Side-chain replacements in an antibody Fv directed at a bacterial lipoyl-binding domain

The starting design was an antibody Fv modelled against the surface loops of a bacterial lipoyl-binding domain-containing protein. All structures and changes in binding were computed, not measured.

Starting design: VH: EVQLVESGGGLIQPGGSLRLSCAASGLTFSKAYMSWVRQAPGKGLEWVSVIDSSGKTYYADSVKGRFTISRDNSKNTLYLQMNSLRAEDTAVYYCARTDDDDVSWGQGTLVTVSS VL: DIQMTQSPSSLSASVGDRVTITCQASQDVYHVLNWYQQKPGKAPKLLIYDATNLHTGVPSRFSGSGSGTDFTFTISSLQPEDIATYYCQQSADKTWTFGQGTRLEIK

Target: MAHVIVMPRLGQTMEVGEIVEWLKAEGDKVQKGELLMNVQTDKSTLEVESDFTGVLYKILATPEDGEIECFEPIGIIAEPGEVVDVEQVLAEFGKK

In silico complex, binder last:
């Protein structure tokens, strides 16, 4: 089952964040609790852990994208060997 | 000092509509995160809806499609339009404003939905 | 949705006791967790924001700790005026979620 990674809200008034860097690449195995990326808020740079175990299947946003609204999709974690229809996964996520 | 004053509560029959207002002062209203939170008699706090500084809105599943949050920045007033009211919507409704280091609450307004 | 499980649902303690209340989130809420006090007939009052920060004017006997999924609220020496219901609340996702509440009574 594929999981959508979103720009997390790291403070109660946070509306946007910037990806400073991904600490994993597409195709990398990821364990729950493992560091996934660094995010810049208006107050600090924070380390973000993965909420899921799997493979970082797709990176949807990079540091070049600048400010990203909280809850926007920024990546996908999938089961090892899973083929993901990214467009369909994002469409189903957007209905929520 | 932030002050939030709710109004518009009352007794209404199931299926009816009410509009709640929350007059705000002592804050920069146009960029405030504003929420409605309700509490049924003898029960815990239940989040209802939020409107963020950009105007995006989110709703609890229990009210989605029936309630609409909005605000008028020129009047520093938050609204909750409640349609198709049900008995389970009976509660005290609080407005709240979220800041970096604060969540300020009004005193609440009672909505009773009863036949 | 993120679920918040608060324990215990009620408790009785004596003046001067240390009181501990916990909240557990169903997923990571980072530090985006608040603690509120609510007395009967009154609006909630913010005590702790961002898991650990004491809100202005709140007595130092109140404290919060934790991050991620496990959070603790402590009253170091219970006072008579601390009779209330206490709630945790996360806002790390699109919605707020409150714990079920802990009713605190004095023996």

Residues are numbered sequentially along each chain, not by an antibody scheme. The Fv sat mainly over the target loop from Pro8 to Glu15, with VL along its first half, VH along its second, and both meeting at target Gln12. Beyond this loop, VH reached target Lys43 and Glu69, and VL reached target Phe71. Each candidate carried one replacement and was compared with the parent sequence, meaning the best design up to that point.

1. VH Asp100Asn changed a CDR-H3 aspartate that hydrogen-bonded to target Thr13 and lay against target Lys43 in a salt bridge. After this replacement, the Fv was predicted to bind far more loosely. No reliable pose emerged, but asparagine is a neutral near-copy of aspartate, so the missing charge was the likely cause.

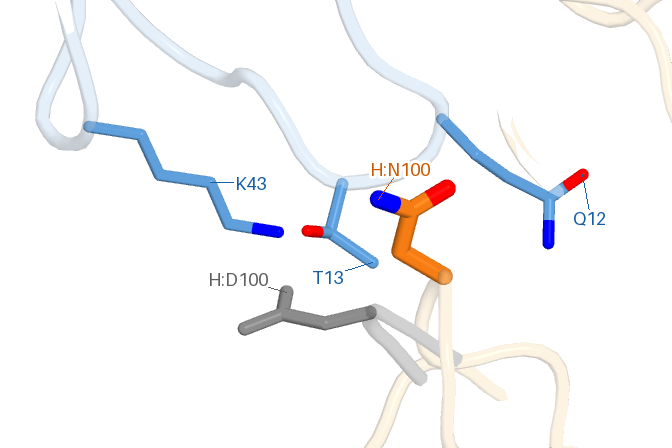
VH Asp100Asn, with the old side chain in gray, the new one in orange, and target Gln12, Thr13 and Lys43 in blue. In every panel, a dashed line is a polar contact in that particular model; only those that persist from model to model count as bonds in the text.

2. VL Tyr30Ile replaced a CDR-L1 ring that rested on target Pro8 and Leu10. The computed verdict was an impaired binder. Isoleucine kept the contact with Leu10 but lost Pro8, suggesting that it was too short to span both as the ring had.

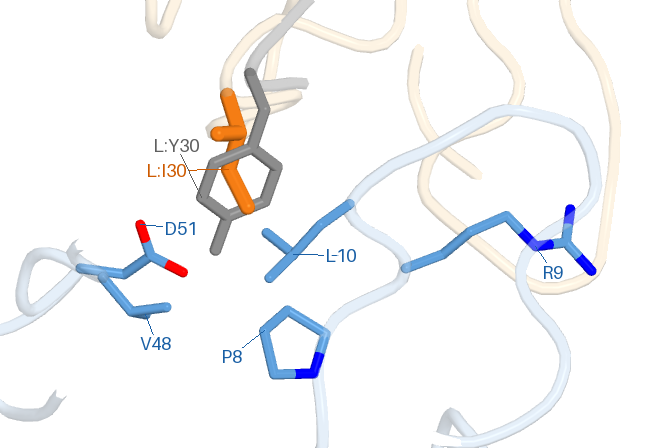
VL Tyr30Ile beside target Pro8, Arg9 and Leu10.

3. VH Tyr33Asn altered a CDR-H1 tyrosine that only grazed target Arg9, Gln12 and Glu15. The predicted consequence for complex formation was a large loss. The candidate could not be placed with confidence, leaving the cause uncertain. The ring may have shaped the binding surface more than its light contacts implied.

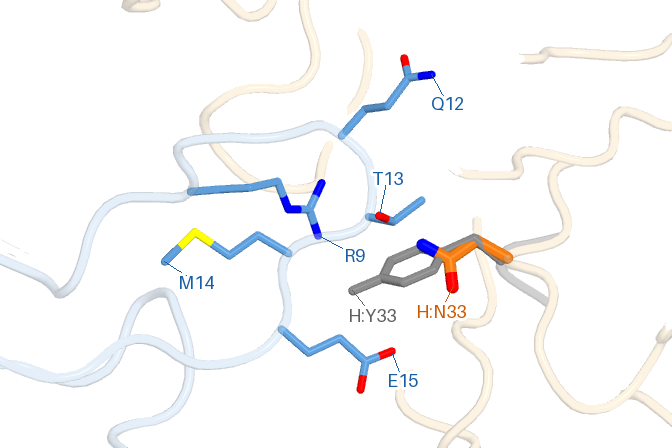
VH Tyr33Asn laid onto the parent's pose, with target Arg9, Gln12, Thr13 and Glu15.

4. VH Thr57Ile changed a CDR-H2 residue that had no lasting contact with the target. Modelled affinity improved over the parent sequence, and the replacement was carried forward. Isoleucine made no lasting contact either, so the interface did not explain the gain. An effect on the packing of CDR-H2 itself was one possibility.

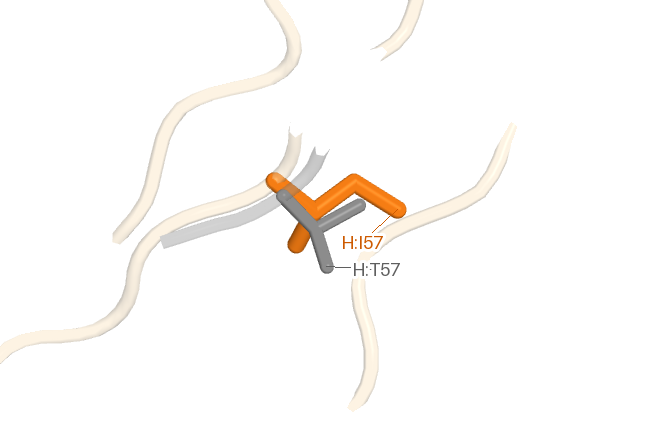
VH Thr57Ile, with no target residue close enough to be drawn.

5. VH Asp52Gly removed a CDR-H2 carboxylate that lay near the like charge of target Glu15. It was a large improvement for predicted binding and joined VH Ile57 in the parent sequence. Glycine only brushed Glu15, but VH Tyr33 now packed against target Thr13 and Glu15 and moved its hydrogen bond from target Arg9 to Glu15, while VH Ser53 lost its own bond to Glu15. Relief of repulsion, together with room for the tyrosine to settle, probably accounted for the gain.

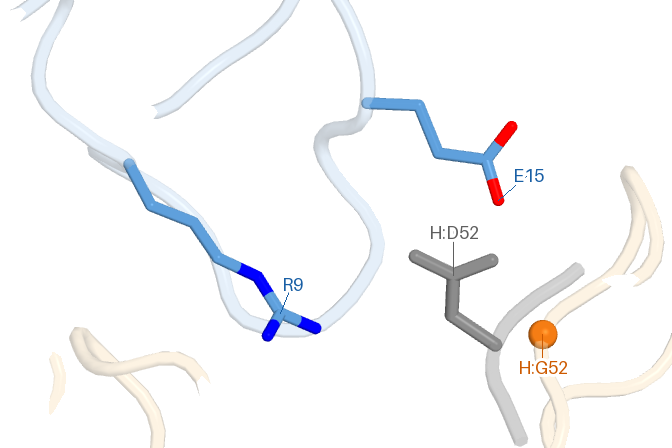
VH Asp52Gly beside target Arg9 and Glu15.

6. VL Ser91Val replaced a CDR-L3 serine that, in this parent, lightly touched target Arg9 and Gln12. The Fv was expected to bind about as before, and serine stayed. Valine packed against Gln12 and made a backbone hydrogen bond with Arg9, but these closer contacts apparently brought no net benefit.

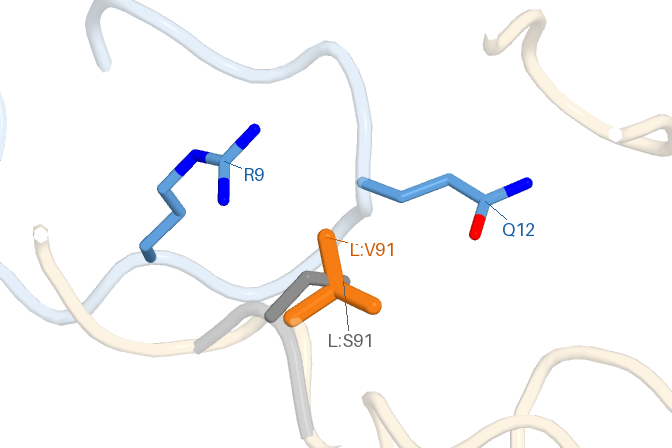
VL Ser91Val beside target Arg9 and Gln12.

7. VL Asn34Leu exchanged a CDR-L1 amide, hydrogen-bonded to target Gln12, for a hydrocarbon of similar size. The prediction was a weaker binder. Leucine made only slight contact with Gln12 and could not supply the hydrogen bond, which probably left the glutamine short of a polar partner.

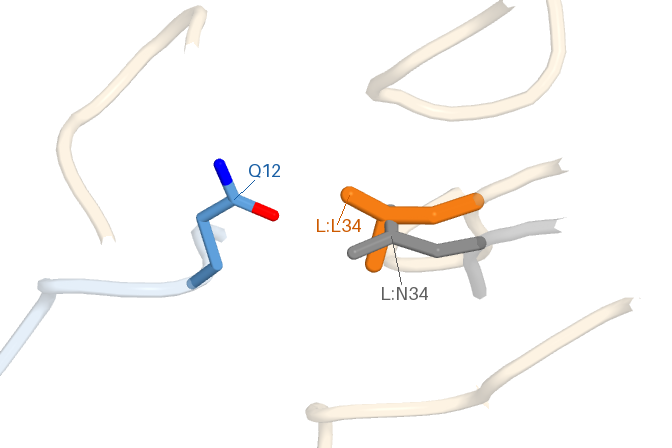
VL Asn34Leu beside target Gln12.

8. VL Trp96His changed a CDR-L3 tryptophan that lay against target Arg9. In the model, the result was a loss of binding strength. Histidine hydrogen-bonded to Arg9 but no longer packed against it. A broad indole face suits arginine, and the new bond seemingly did not make up for that surface.

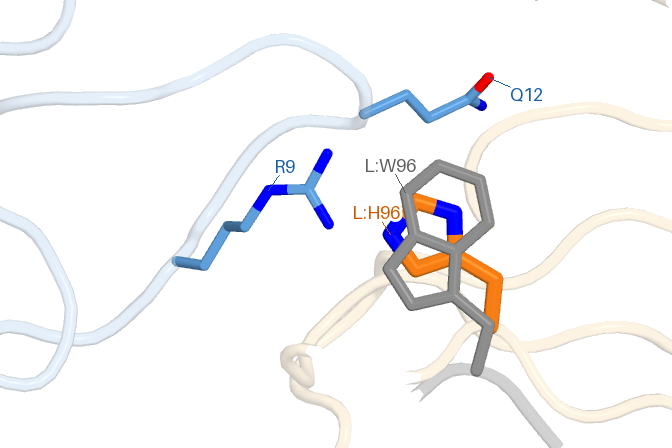
VL Trp96His beside target Arg9 and Gln12.

9. VH Thr98Phe enlarged a CDR-H3 residue that packed against target Gln12. Computed affinity showed no real departure from the parent sequence, which was retained. Phenylalanine kept the packing and VL Ser91 also closed on Gln12, while VH Asp100 lost its backbone hydrogen bond to Gln12 and came near the like charge of target Asp42. These effects may have cancelled.

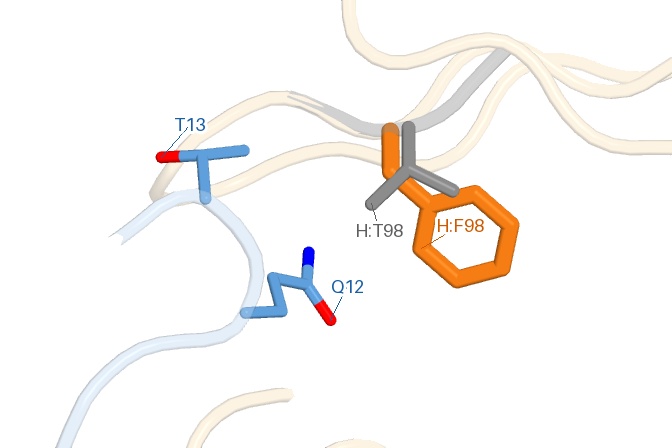
VH Thr98Phe beside target Gln12 and Thr13.

10. VH Tyr58Ser removed a CDR-H2 ring that skimmed target Phe71. It was a neutral change for predicted binding and was not kept. Serine had no persistent contact with the target, suggesting that the ring's glancing touch had contributed little.

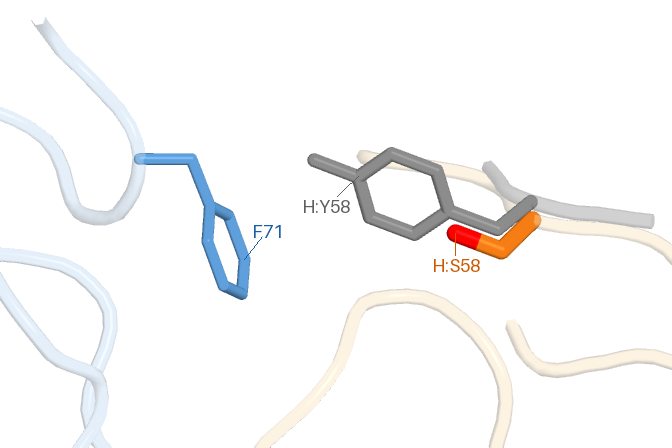
VH Tyr58Ser beside target Phe71.

11. VL Val32Gln replaced a CDR-L1 valine nestled against target Leu10, Gly11 and Gln12. Afterwards, the Fv was predicted to bind much more loosely. Glutamine still met Leu10 and Gly11 but no longer packed against Gln12, and backbone hydrogen bonds were lost between VH Asp100 and target Gln12 and between VH Ser54 and target Glu15. The longer polar side chain probably fitted poorly and unsettled the loop's seating on both chains.

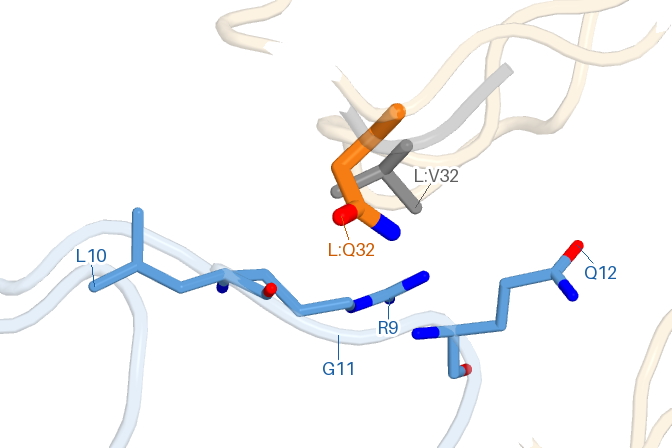
VL Val32Gln beside target Arg9, Leu10, Gly11 and Gln12.

12. VH Lys56Tyr changed the CDR-H2 lysine that formed a salt bridge with target Glu69. The modelled verdict was a poorer binder. Tyrosine hydrogen-bonded to target Arg9 and packed against target Arg9, Glu15 and Phe71, but the salt bridge disappeared, as did the backbone bond between VH Ser54 and Glu15. The wider contact was apparently worth less than the interactions it displaced.

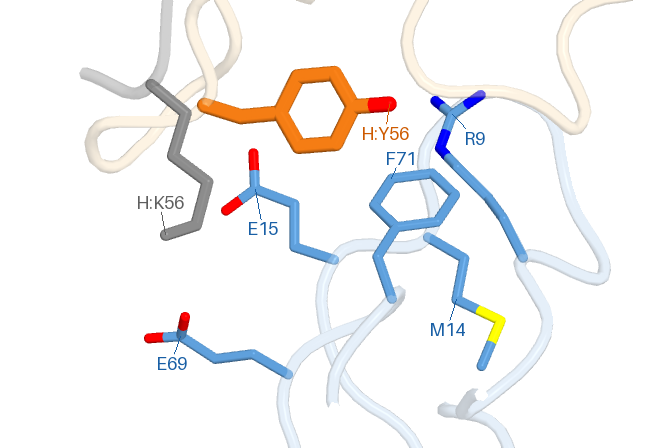
VH Lys56Tyr beside target Arg9, Glu15, Glu69 and Phe71.

13. VH Thr98Pro returned to the CDR-H3 threonine resting on target Gln12. The predicted effect on complex formation was a loss. Proline still packed against Gln12, but the surrounding contacts shifted. VH Tyr33 left target Thr13 and switched its hydrogen bond from target Glu15 to Arg9, VH Ser53 replaced VH Ser54 in bonding to Glu15, and VH Asp102 gained a backbone bond to Gln12. Since phenylalanine had been tolerated here, proline's constrained backbone was a likelier cause than its size.

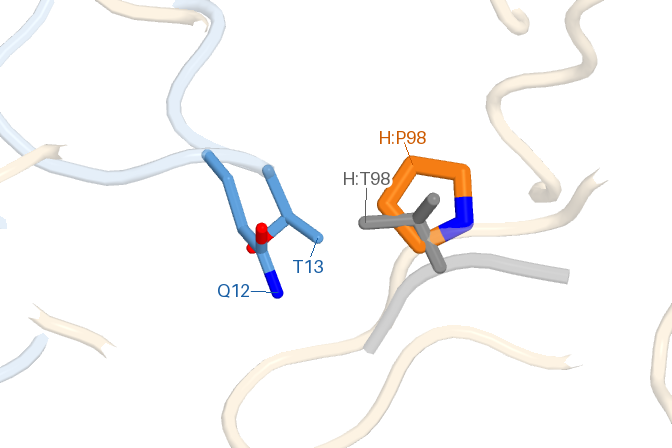
VH Thr98Pro beside target Gln12 and Thr13.

14. VH Asp100Ser shortened the aspartate that paired with target Lys43, hydrogen-bonded to target Thr13 and, in this parent, made a backbone bond with target Gln12. Predicted affinity declined from that of the parent sequence. Serine only brushed all three, and new hydrogen bonds to Gln12 from VH Thr98 and VL Ser91 did not appear to compensate. As with asparagine, the absent charge was the probable cause.

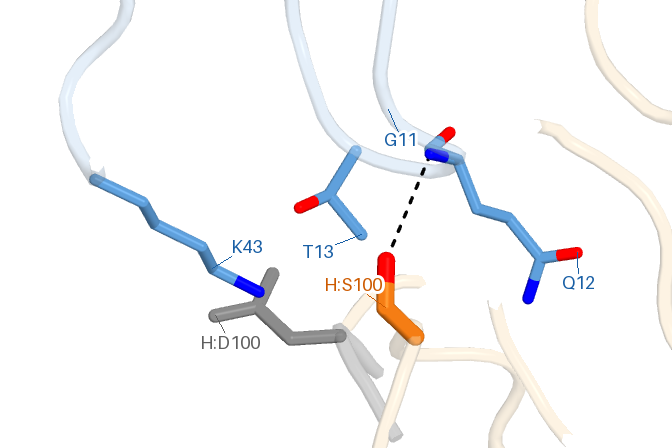
VH Asp100Ser beside target Gly11, Gln12, Thr13 and Lys43.

15. VH Asp100Ile put a branched hydrocarbon in place of the same aspartate, the partner of target Gln12, Thr13 and Lys43. It was a large setback for computed binding. Isoleucine packed against Gln12 alone, and neighbouring VH Asp99 lost its backbone bond to that residue. All three uncharged replacements pointed to a need for the carboxylate, although the contacts did not show why serine had cost less than asparagine.

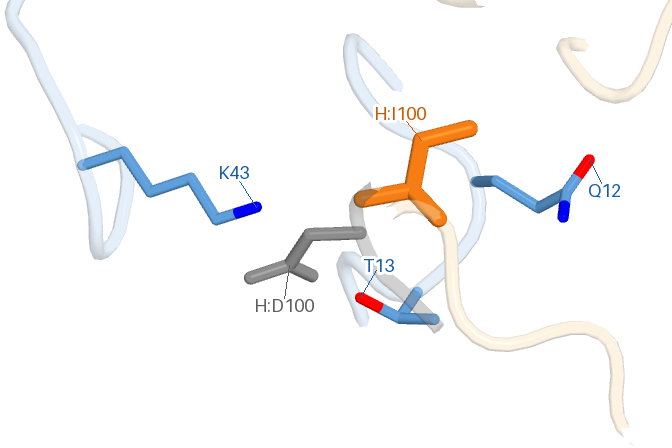
VH Asp100Ile beside target Gln12, Thr13 and Lys43.

16. VL Lys94Asn changed a CDR-L3 lysine that leaned on target Phe71. With this replacement, the Fv was expected to bind far more weakly. Asparagine still packed against Phe71, so the local contact did not explain the result. Elsewhere, VH Tyr33 moved from target Glu15 to Arg9, and VH Asp100 lost its backbone bond to target Gln12. The lysine's length, or its positive charge facing an acidic target, may have helped to orient the Fv.

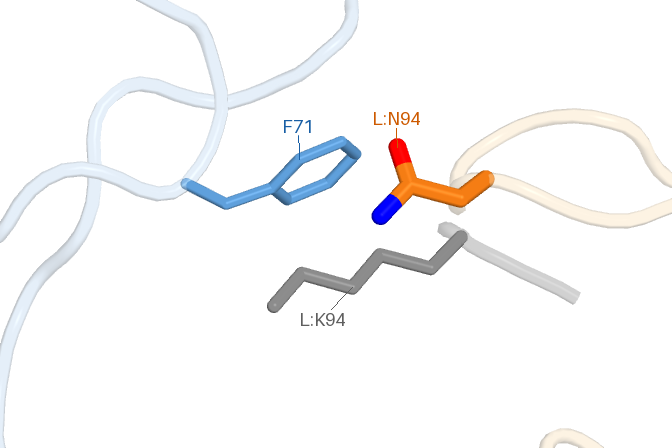
VL Lys94Asn beside target Phe71.

17. VL Trp96Pro replaced the CDR-L3 indole that supported target Arg9. The computed verdict was a severely impaired binder. Proline made no stable target contact, and VH Asp100 lost its backbone bond to target Gln12, although VL Ser91 gained packing there. Taken with histidine's smaller loss, this suggested that Arg9 favored a large aromatic partner. Proline may also have distorted CDR-L3.

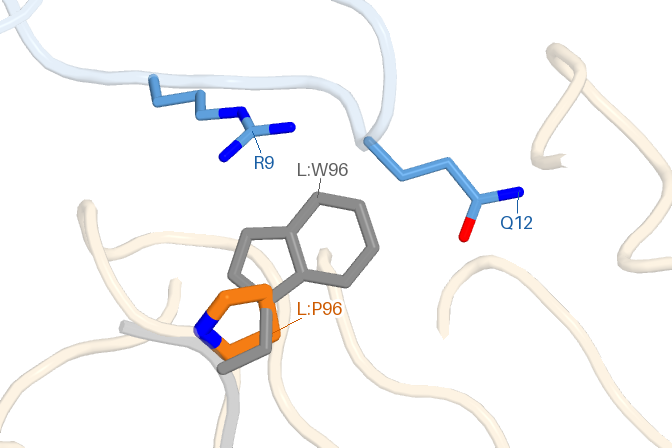
VL Trp96Pro beside target Arg9 and Gln12.

The best design overall was candidate 5, which carried VH Thr57Ile and VH Asp52Gly. It was predicted to bind far better than the starting design, and its interface was modelled with confidence.

Final design: VH: EVQLVESGGGLIQPGGSLRLSCAASGLTFSKAYMSWVRQAPGKGLEWVSVIGSSGKIYYADSVKGRFTISRDNSKNTLYLQMNSLRAEDTAVYYCARTDDDDVSWGQGTLVTVSS VL: DIQMTQSPSSLSASVGDRVTITCQASQDVYHVLNWYQQKPGKAPKLLIYDATNLHTGVPSRFSGSGSGTDFTFTISSLQPEDIATYYCQQSADKTWTFGQGTRLEIK

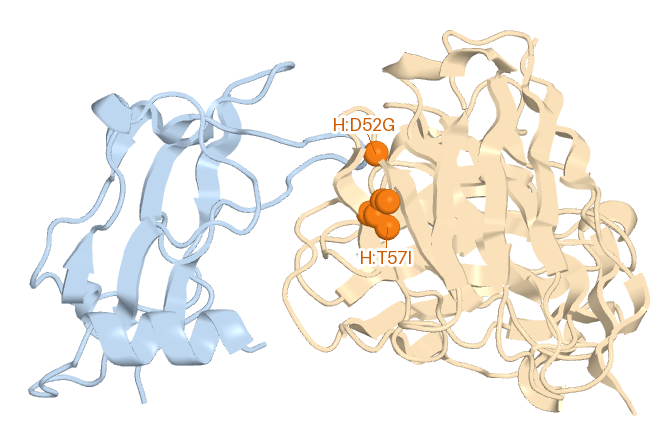
The whole final complex, with the target in pale blue, the Fv in pale orange, and the VH Thr57Ile and Asp52Gly sites as orange spheres.

The predictions favored a binder that held the target's Pro8 to Glu15 loop with both chains. Along its first half, they favored aromatic rings at VL 30, over target Pro8 and Leu10, and at VL 96, where tryptophan supported target Arg9. A compact valine at VL 32 fitted target Leu10 to Gln12, and an amide at VL 34 gave Gln12 a hydrogen-bonding partner. Along the second half, they favored tyrosine at VH 33 against target Thr13 and Glu15, with glycine rather than aspartate nearby at VH 52.

Around the loop, the models preferred complementary charges: aspartate at VH 100 for target Lys43 and lysine at VH 56 for target Glu69. They also preferred lysine at VL 94, beside target Phe71, and isoleucine at VH 57, both for less evident reasons. VL 91, VH 58 and VH 98 each tolerated a replacement without a predicted gain. The predictions argued against an acid facing target Glu15, proline at VH 98 or VL 96, a long polar residue at VL 32, and giving up a salt bridge for extra packing.